Shaping an antibody against a Listeria ABM domain protein

The target is an ABM domain-containing protein from Listeria: MLHIEAKVQVKPDLVEAFLAEVNLVIQGSLLEAGNHGYELVRSVKNSNTFYILEKWADEEAIQFHNGTDHYKHFKKNVPAFLAAPIEVALLAPVKR

The starting design is an antibody Fv, with heavy chain (HC) and light chain (LC) each numbered sequentially: VH: QVQLVQSGAEVKETGESLNISCKVSGNSFTDGSISWVRQMPGNGLEWMGRIYPRDSGTNYRPSFQGHVTISADKSTSTAYLQWRSLKASDTAMYYCARMISRYDEEEGRFIFSGIWGQGTMVTVSS VL: EIVMTQSPLTLPVTPGAPASISCRSSQSLVYIFGRSSLDWYLQKPGQSPQLLIYLVSNRASGVPDRFSGSGSGTDFTLKISRVEAEDVGVYYCMQSGKYRDFGQGTRLEIK

Folding the sequences together gives this model.
Amino acid sequence: MLHIEAKVQVKPDLVEAFLAEVNLVIQGSLLEAGNHGYELVRSVKNSNTFYILEKWADEEAIQFHNGTDHYKHFKKNVPAFLAAPIEVALLAPVKR
Amino acid sequence: QVQLVQSGAEVKETGESLNISCKVSGNSFTDGSISWVRQMPGNGLEWMGRIYPRDSGTNYRPSFQGHVTISADKSTSTAYLQWRSLKASDTAMYYCARMISRYDEEEGRFIFSGIWGQGTMVTVSS
Amino acid sequence: EIVMTQSPLTLPVTPGAPASISCRSSQSLVYIFGRSSLDWYLQKPGQSPQLLIYLVSNRASGVPDRFSGSGSGTDFTLKISRVEAEDVGVYYCMQSGKYRDFGQGTRLEIK
Repeated sequence: MLHIEAKVQVKPDLVEAFLAEVNLVIQGSLLEAGNHGYELVRSVKNSNTFYILEKWADEEAIQFHNGTDHYKHFKKNVPAFLAAPIEVALLAPVKR
Repeated sequence: QVQLVQSGAEVKETGESLNISCKVSGNSFTDGSISWVRQMPGNGLEWMGRIYPRDSGTNYRPSFQGHVTISADKSTSTAYLQWRSLKASDTAMYYCARMISRYDEEEGRFIFSGIWGQGTMVTVSS
Repeated sequence: EIVMTQSPLTLPVTPGAPASISCRSSQSLVYIFGRSSLDWYLQKPGQSPQLLIYLVSNRASGVPDRFSGSGSGTDFTLKISRVEAEDVGVYYCMQSGKYRDFGQGTRLEIK
């Protein structure tokens, strides 16, 4: 299981447009064979800062996701909404 | 320690059905995917598709969609590649493969290993 | 689907000499974090393929440091600093994205 955390800082006047765009990528991503979760959450401290929390079966699932039409559409359109570059972390479960 | 052990060689005729298997040991069967790769005689490698055993989700290369079926049985930790009706052009070596990744705390990075089955030769005569 | 083109297709090498294999993709392979989704495999005679390099430049577990990968976008290279007899086989590049496409292979031969 691999996790992705993407921090998205959105221009204040473009938040509603961003929410509409991100909903499309969420809908498509939840249908992918290797997806185990794909959700948008909002910073309590900054209402224009969002996080996309993703769970993937393996690296191959992430590589597949990057080639999908719904992700390519989002990647093409999302830069227009950004107040800062997206910060992405790839995370693994802590081995216990 | 992870092993992918495939079923034995097959000699078949055009139009027959076939099911070949890939048993996984030493690794959680439901963690990640299992891929099938074809190698026709004297030719290179061709990825066919993958299955995620956890929920049986599949991805197929479009040229194989509808020609083969990839499936998994969690109770036996086994993936399958199936044909309903073999063609002579299905003569090839078939491999199952799994990519394993783990975070190495000492090196501070992911380490990848590609684990492949030994191959199953399928011969289809007219 | 992405066409992966390797050159040369046959590579005769004297033991101890360096070798270089080129791989070009029909589309950019830029992935996450600006990395390119490009792996290298070796199939030794009579064996299953084995992973050599993943994500352009990372050696897989157990792969000697005489193997190195480089490149970005659409143009990639595998280098062997000193070819040994055990390196004989067919080398494949593979784009590791949506449908995984292999190059046609480069057969490395001694002499």

All structures and outcomes here are computed predictions; nothing was measured in an assay.

The Fv sits over the target helix E59–G67. HC R50 and LC R100 form salt bridges with target E60, LC Y31 and K98 lie along the helix, and HC Y52 covers neighboring loops. HC F110 and LC F33 reach the target's strands. Each mutant is compared with the template, the best design so far.

1. LC I32F+R100L alters I32 (CDR-L1), which grazes target I4 and V88, and R100 (CDR-L3), which pairs with target E60 and hydrogen-bonds to Q63. Predicted affinity falls sharply. The model cannot place the mutant reliably. Losing the salt bridge is a plausible cause, though the changes are not separated.

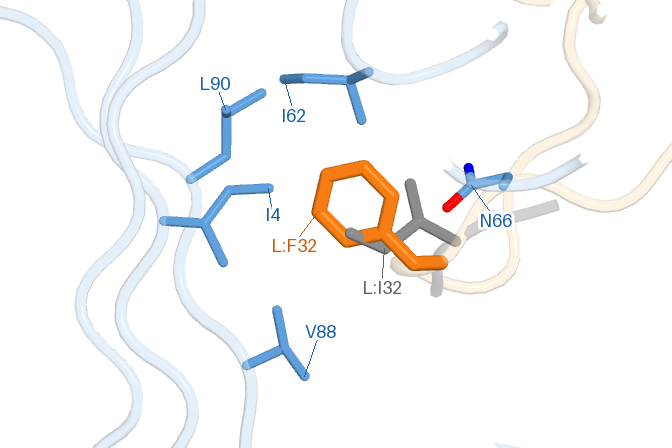
LC I32F near target I4, V88 and L90, with the old side chain gray, the new one orange and target residues blue. Only one of the repeated predictions is pictured each time, with dashes for its possible hydrogen bonds; some don't hold up in repeat predictions, and the text doesn't count them.

2. HC Y52N+F112W replaces Y52 (CDR-H2), which covers target A33, G34, A57, D58 and A61, and F112 (CDR-H3), which rests against target E59. The pair is predicted to be very harmful. No dependable complex emerges. Asparagine may cover too little of the loops, or tryptophan may crowd the helix.

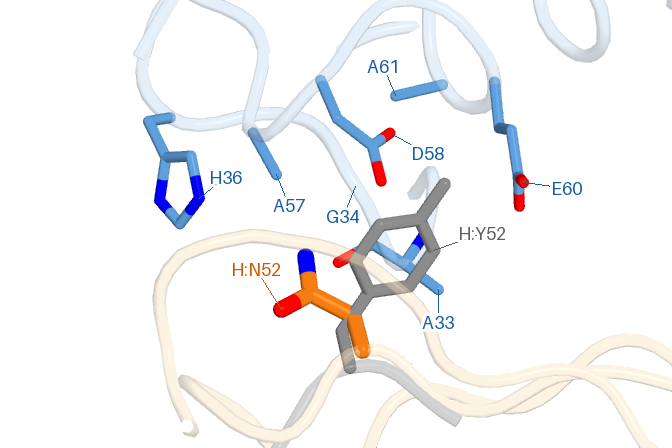
HC Y52N, laid onto the template's pose, among target A33, G34, A57, D58 and A61.

3. HC D55S (CDR-H2) + LC Y99F (CDR-L3) changes residues that only brush target A33 and F64, respectively. Predicted affinity holds level, so the template stays. HC S55 hydrogen-bonds to the target A33 backbone, but LC F99 makes no lasting contact and hydrogen bonds to target D58 disappear. Gains and losses may cancel.

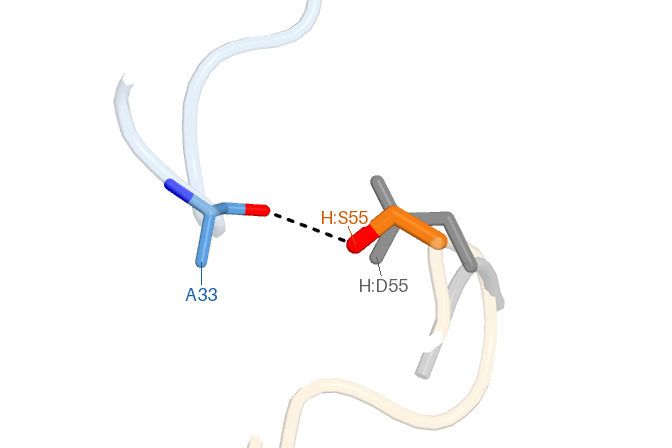
HC D55S beside target A33.

4. LC Y31E+K98L changes Y31 (CDR-L1), which hydrogen-bonds to target E59 and touches I62, Q63 and N66, and K98 (CDR-L3), which lies against target F64 and G67. This mutant is more likely to bind, by the model, and becomes the template. LC L98 keeps lysine's contacts, plausibly suiting that nonpolar patch better. LC E31 retains only target Q63, while LC I32 and F33 gain contacts with target Y71 and I4, respectively. Either change could be responsible.

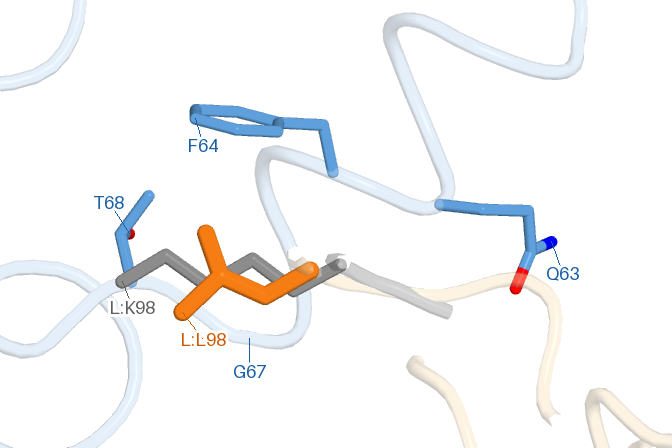
LC K98L near target F64, G67 and T68.

5. HC G32S+M99L involves G32 (CDR-H1), at the fringe of target D58, and M99 (CDR-H3), against target E60. The changes are predicted to be harmless but bring no gain, and are dropped. HC S32 meets target D58 while HC L99 eases away from E60. New hydrogen bonds elsewhere may offset those HC Y52 loses.

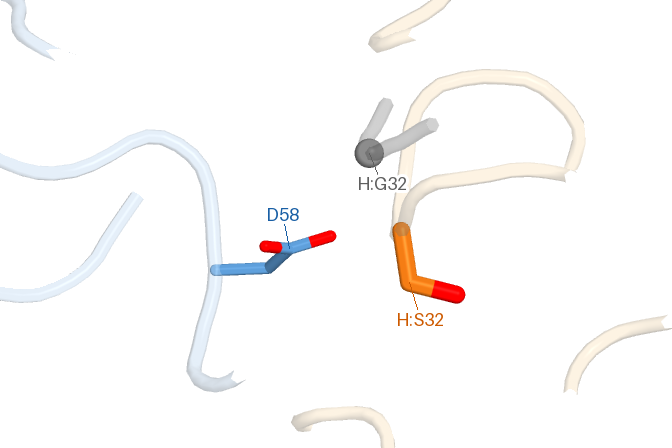
HC G32S beside target D58.

6. LC R35N replaces a CDR-L1 arginine that forms a salt bridge with target E59. The mutant is far less likely to bind, by the model. LC N35 makes no stable contact, and LC S37 loses its hydrogen bond to target Q63. Short and neutral, asparagine probably cannot supply the reach and charge this acidic spot favors.

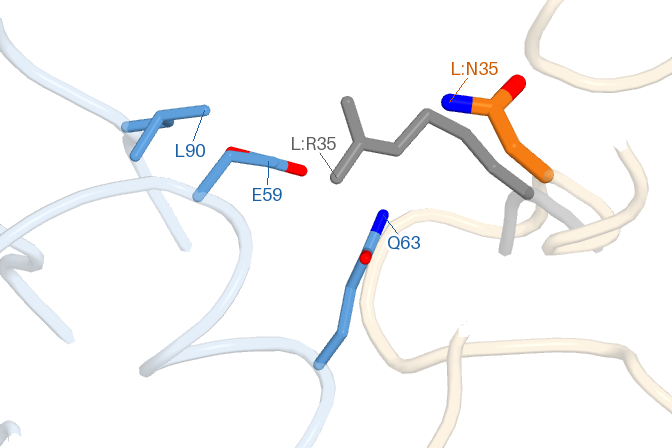
LC R35N near target E59, Q63 and L90.

7. HC G32Y+N59L changes G32, just touching target D58, and N59 (CDR-H2), which contacts target F64. Predicted affinity drops steeply, and the binding arrangement becomes uncertain. Serine was tolerated at HC 32, so tyrosine may be too bulky, but the leucine could also be at fault.

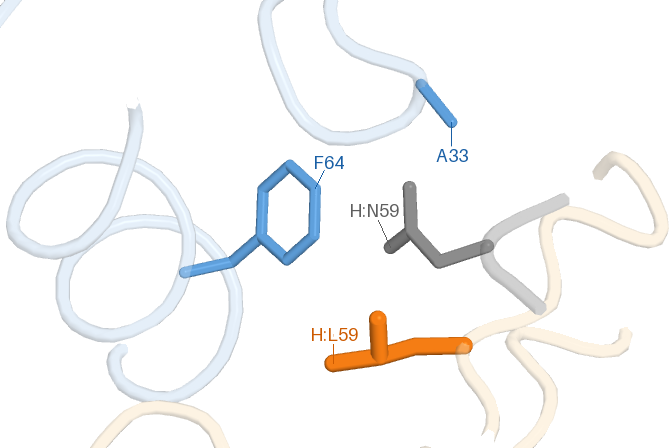
HC N59L near target A33 and F64.

8. HC M99L, now alone, replaces the methionine against target E60. Predicted affinity is essentially unchanged, and the template is kept. Leucine preserves the contact, suggesting that either medium-sized nonpolar side chain serves.

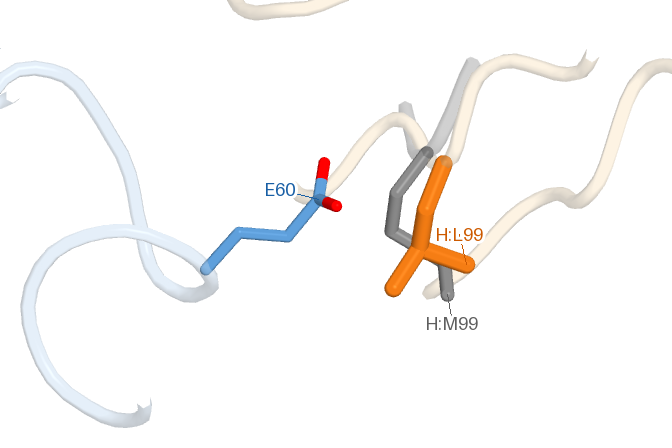
HC M99L beside target E60.

9. HC F110K + LC I32T swaps out F110 (CDR-H3), which contacts target L2 and A92, and I32, now against target Y71. By the model, binding becomes much less likely. LC T32 hydrogen-bonds to target N66, but HC K110 finds no steady partner. Both changes put polar groups where hydrophobic packing is probably worth more.

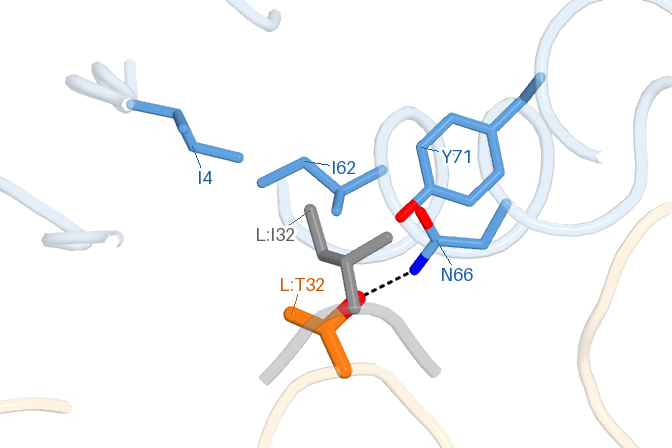
LC I32T near target I4, I62, N66 and Y71.

10. LC V30L+R100A changes V30 (CDR-L1), which skims target N66, and R100, the partner of target E60. The prediction is that this pair does great harm, with no trustworthy placement on the target. Both mutants lacking LC R100 fare this way, implicating its salt bridge, although each carries a second change.

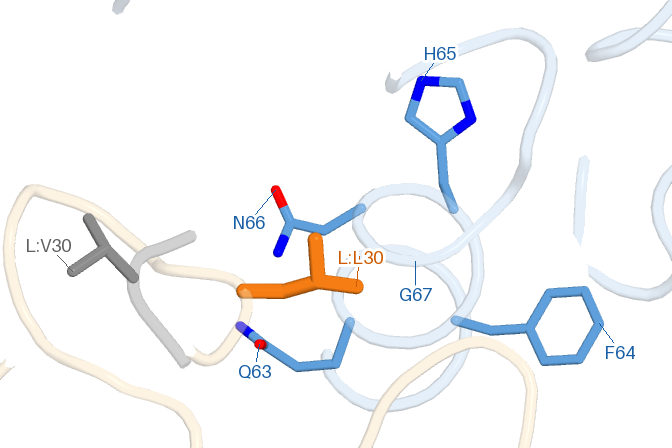
LC V30L, laid onto the template's pose, near target Q63, F64 and N66.

11. HC F112H + LC Y99M replaces rings that touch target E59 and F64, respectively. Predicted affinity falls a long way. HC H112 still meets target E59, while LC M99 loses its hold on F64. The tolerated LC F99 also lacked that contact, so contacts alone do not explain the drop.

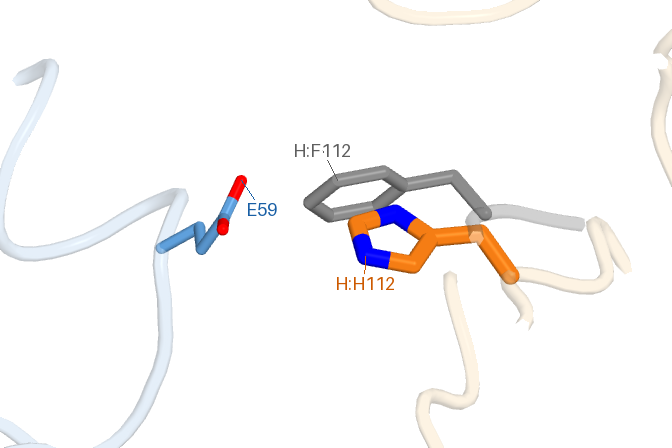
HC F112H beside target E59.

12. HC F110L + LC V30P changes F110, against target L2 and A92, and V30, at the edge of target N66. Predicted affinity rises, and both changes enter the template. HC L110 keeps only target L2. LC P30 settles against target N66, which also gains a hydrogen bond from the LC E31 backbone, and LC I32 shifts onto target I62. Proline may steady CDR-L1, though its contribution is not isolated.

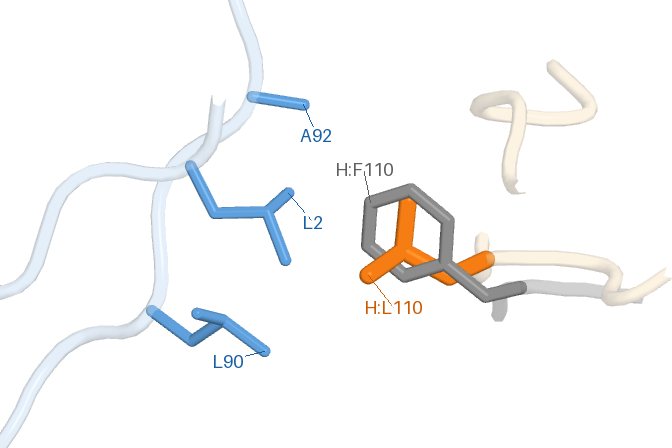
HC F110L near target L2, L90 and A92.

13. HC Y52H+L110F replaces Y52, covering target A33, G34, A57 and A61, and restores phenylalanine at the contact with target L2. The model rates this mutant far less likely to bind. HC F110 still touches target L2, but HC H52 misses A57, and HC R54 loses its hydrogen bond to target H36. Earlier templates carried HC F110, so histidine's smaller ring is the likelier cause.

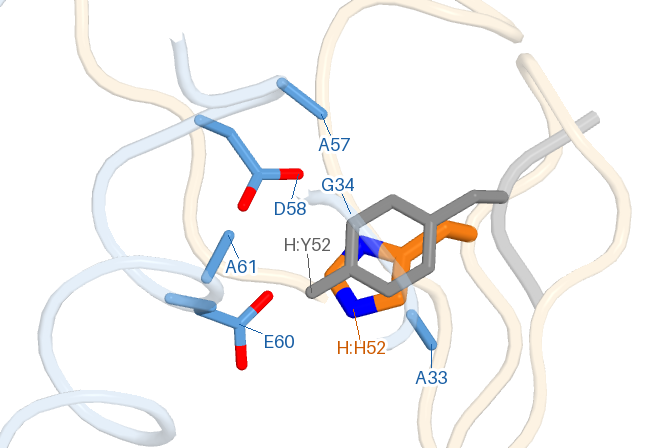
HC Y52H among target A33, G34, A57 and A61.

14. HC G57I adds a branched side chain where a CDR-H2 glycine lightly touches target A33. The change is predicted to be strongly harmful. Isoleucine contacts target A33, but HC Y52 loses target A61 and HC N59 loses target F64. Its bulk, or the loss of glycine's flexibility, probably displaces the loop.

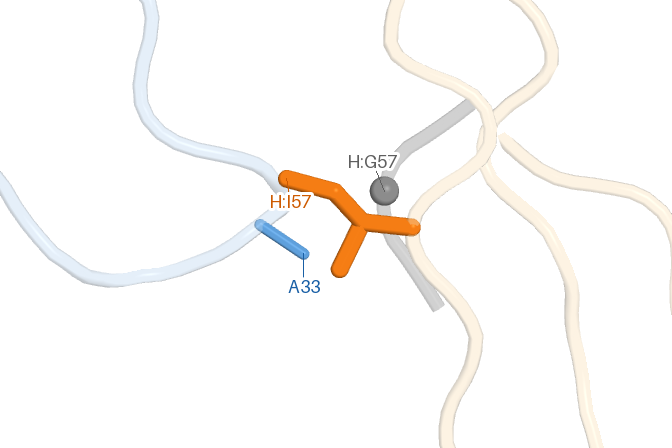
HC G57I beside target A33.

15. LC I32F, alone this time, enlarges a residue now lying against target E59, I62 and Q63. The change is predicted to be helpful and joins the template. The ring keeps those contacts and reaches target L90, while LC F33 gains target I4, apparently filling the space between helix and strands. This further implicates LC R100L in mutant 1, although the surrounding loop has since changed.

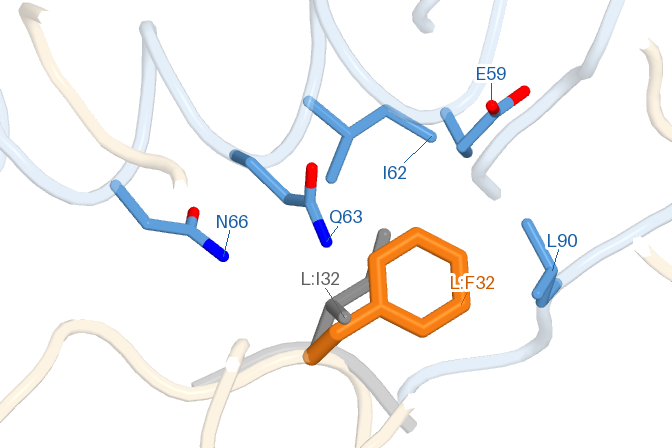
LC I32F among target E59, I62, Q63 and L90.

16. HC Y52S+S101F changes Y52, on the target's loops and A61, and S101 (CDR-H3), which grazes target L2 and E59. A large fall in affinity is predicted. HC F101 leans on target E59, but HC S52 has no persistent contact and HC R54 leaves target H36. Again, shrinking the tyrosine is the probable cost.

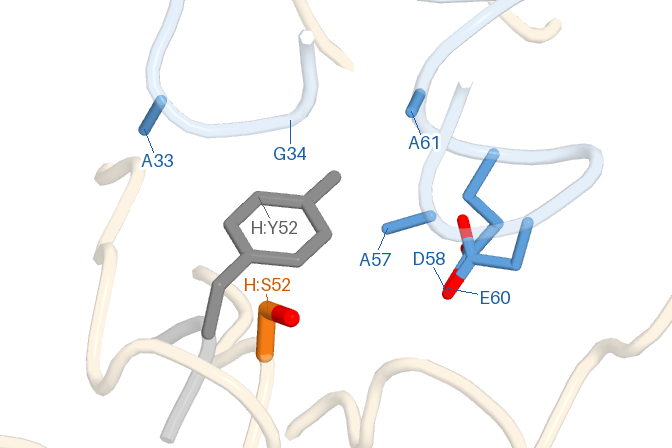
HC Y52S near target A33, G34, A57 and A61.

17. HC D55Q + LC L98E alters D55, marginally touching target A33, and L98, spanning target F64, G67 and T68. Predicted affinity falls, though less steeply, and the template stands. HC Q55 hydrogen-bonds to target H36 and the backbone of A33 and N35, while HC R54 loses its bond to H36. LC E98 keeps only target F64, suggesting that a carboxylate suits this patch poorly.

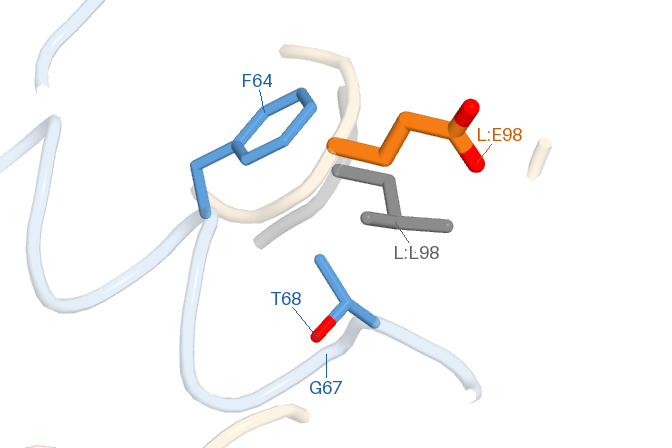
LC L98E near target F64, G67 and T68.

The best design is mutant 15, which carries HC F110L and LC V30P+Y31E+I32F+K98L and is far more likely to bind than the starting design, by the model: VH: QVQLVQSGAEVKETGESLNISCKVSGNSFTDGSISWVRQMPGNGLEWMGRIYPRDSGTNYRPSFQGHVTISADKSTSTAYLQWRSLKASDTAMYYCARMISRYDEEEGRLIFSGIWGQGTMVTVSS VL: EIVMTQSPLTLPVTPGAPASISCRSSQSLPEFFGRSSLDWYLQKPGQSPQLLIYLVSNRASGVPDRFSGSGSGTDFTLKISRVEAEDVGVYYCMQSGLYRDFGQGTRLEIK

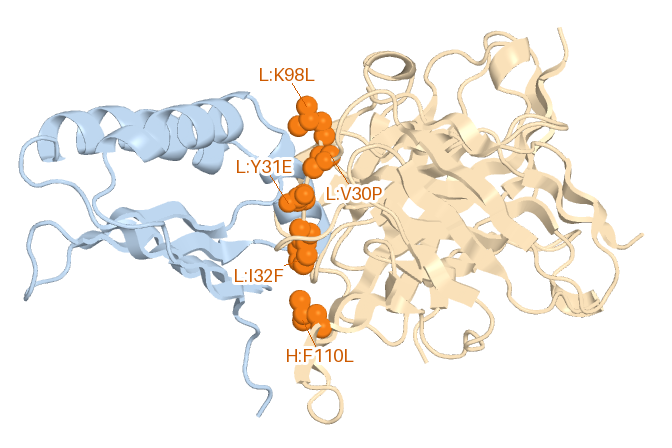
The final complex, with the target pale blue, the binder pale orange and side chains that differ from the start as orange spheres.

Against this target, the predictions favor hydrophobic packing around the helix: phenylalanines at LC 32 and 33 toward target I62, L90, I4 and V88, leucine at LC 98 over target F64–T68, and a nonpolar HC 110 against target L2. They favor arginine at LC 100 for target E60, and at LC 35, which paired with target E59 in an earlier template. They also favor tyrosine at HC 52 across the loops, phenylalanine at HC 112 against target E59, and proline at LC 30 beside target N66, though these were changed only in pairs.

The predictions argue against bulk at HC 57, a smaller HC 52, removing those arginines, and trading nonpolar contacts for polar ones. Extra hydrogen bonds at the rim bring no predicted gain in these mutants.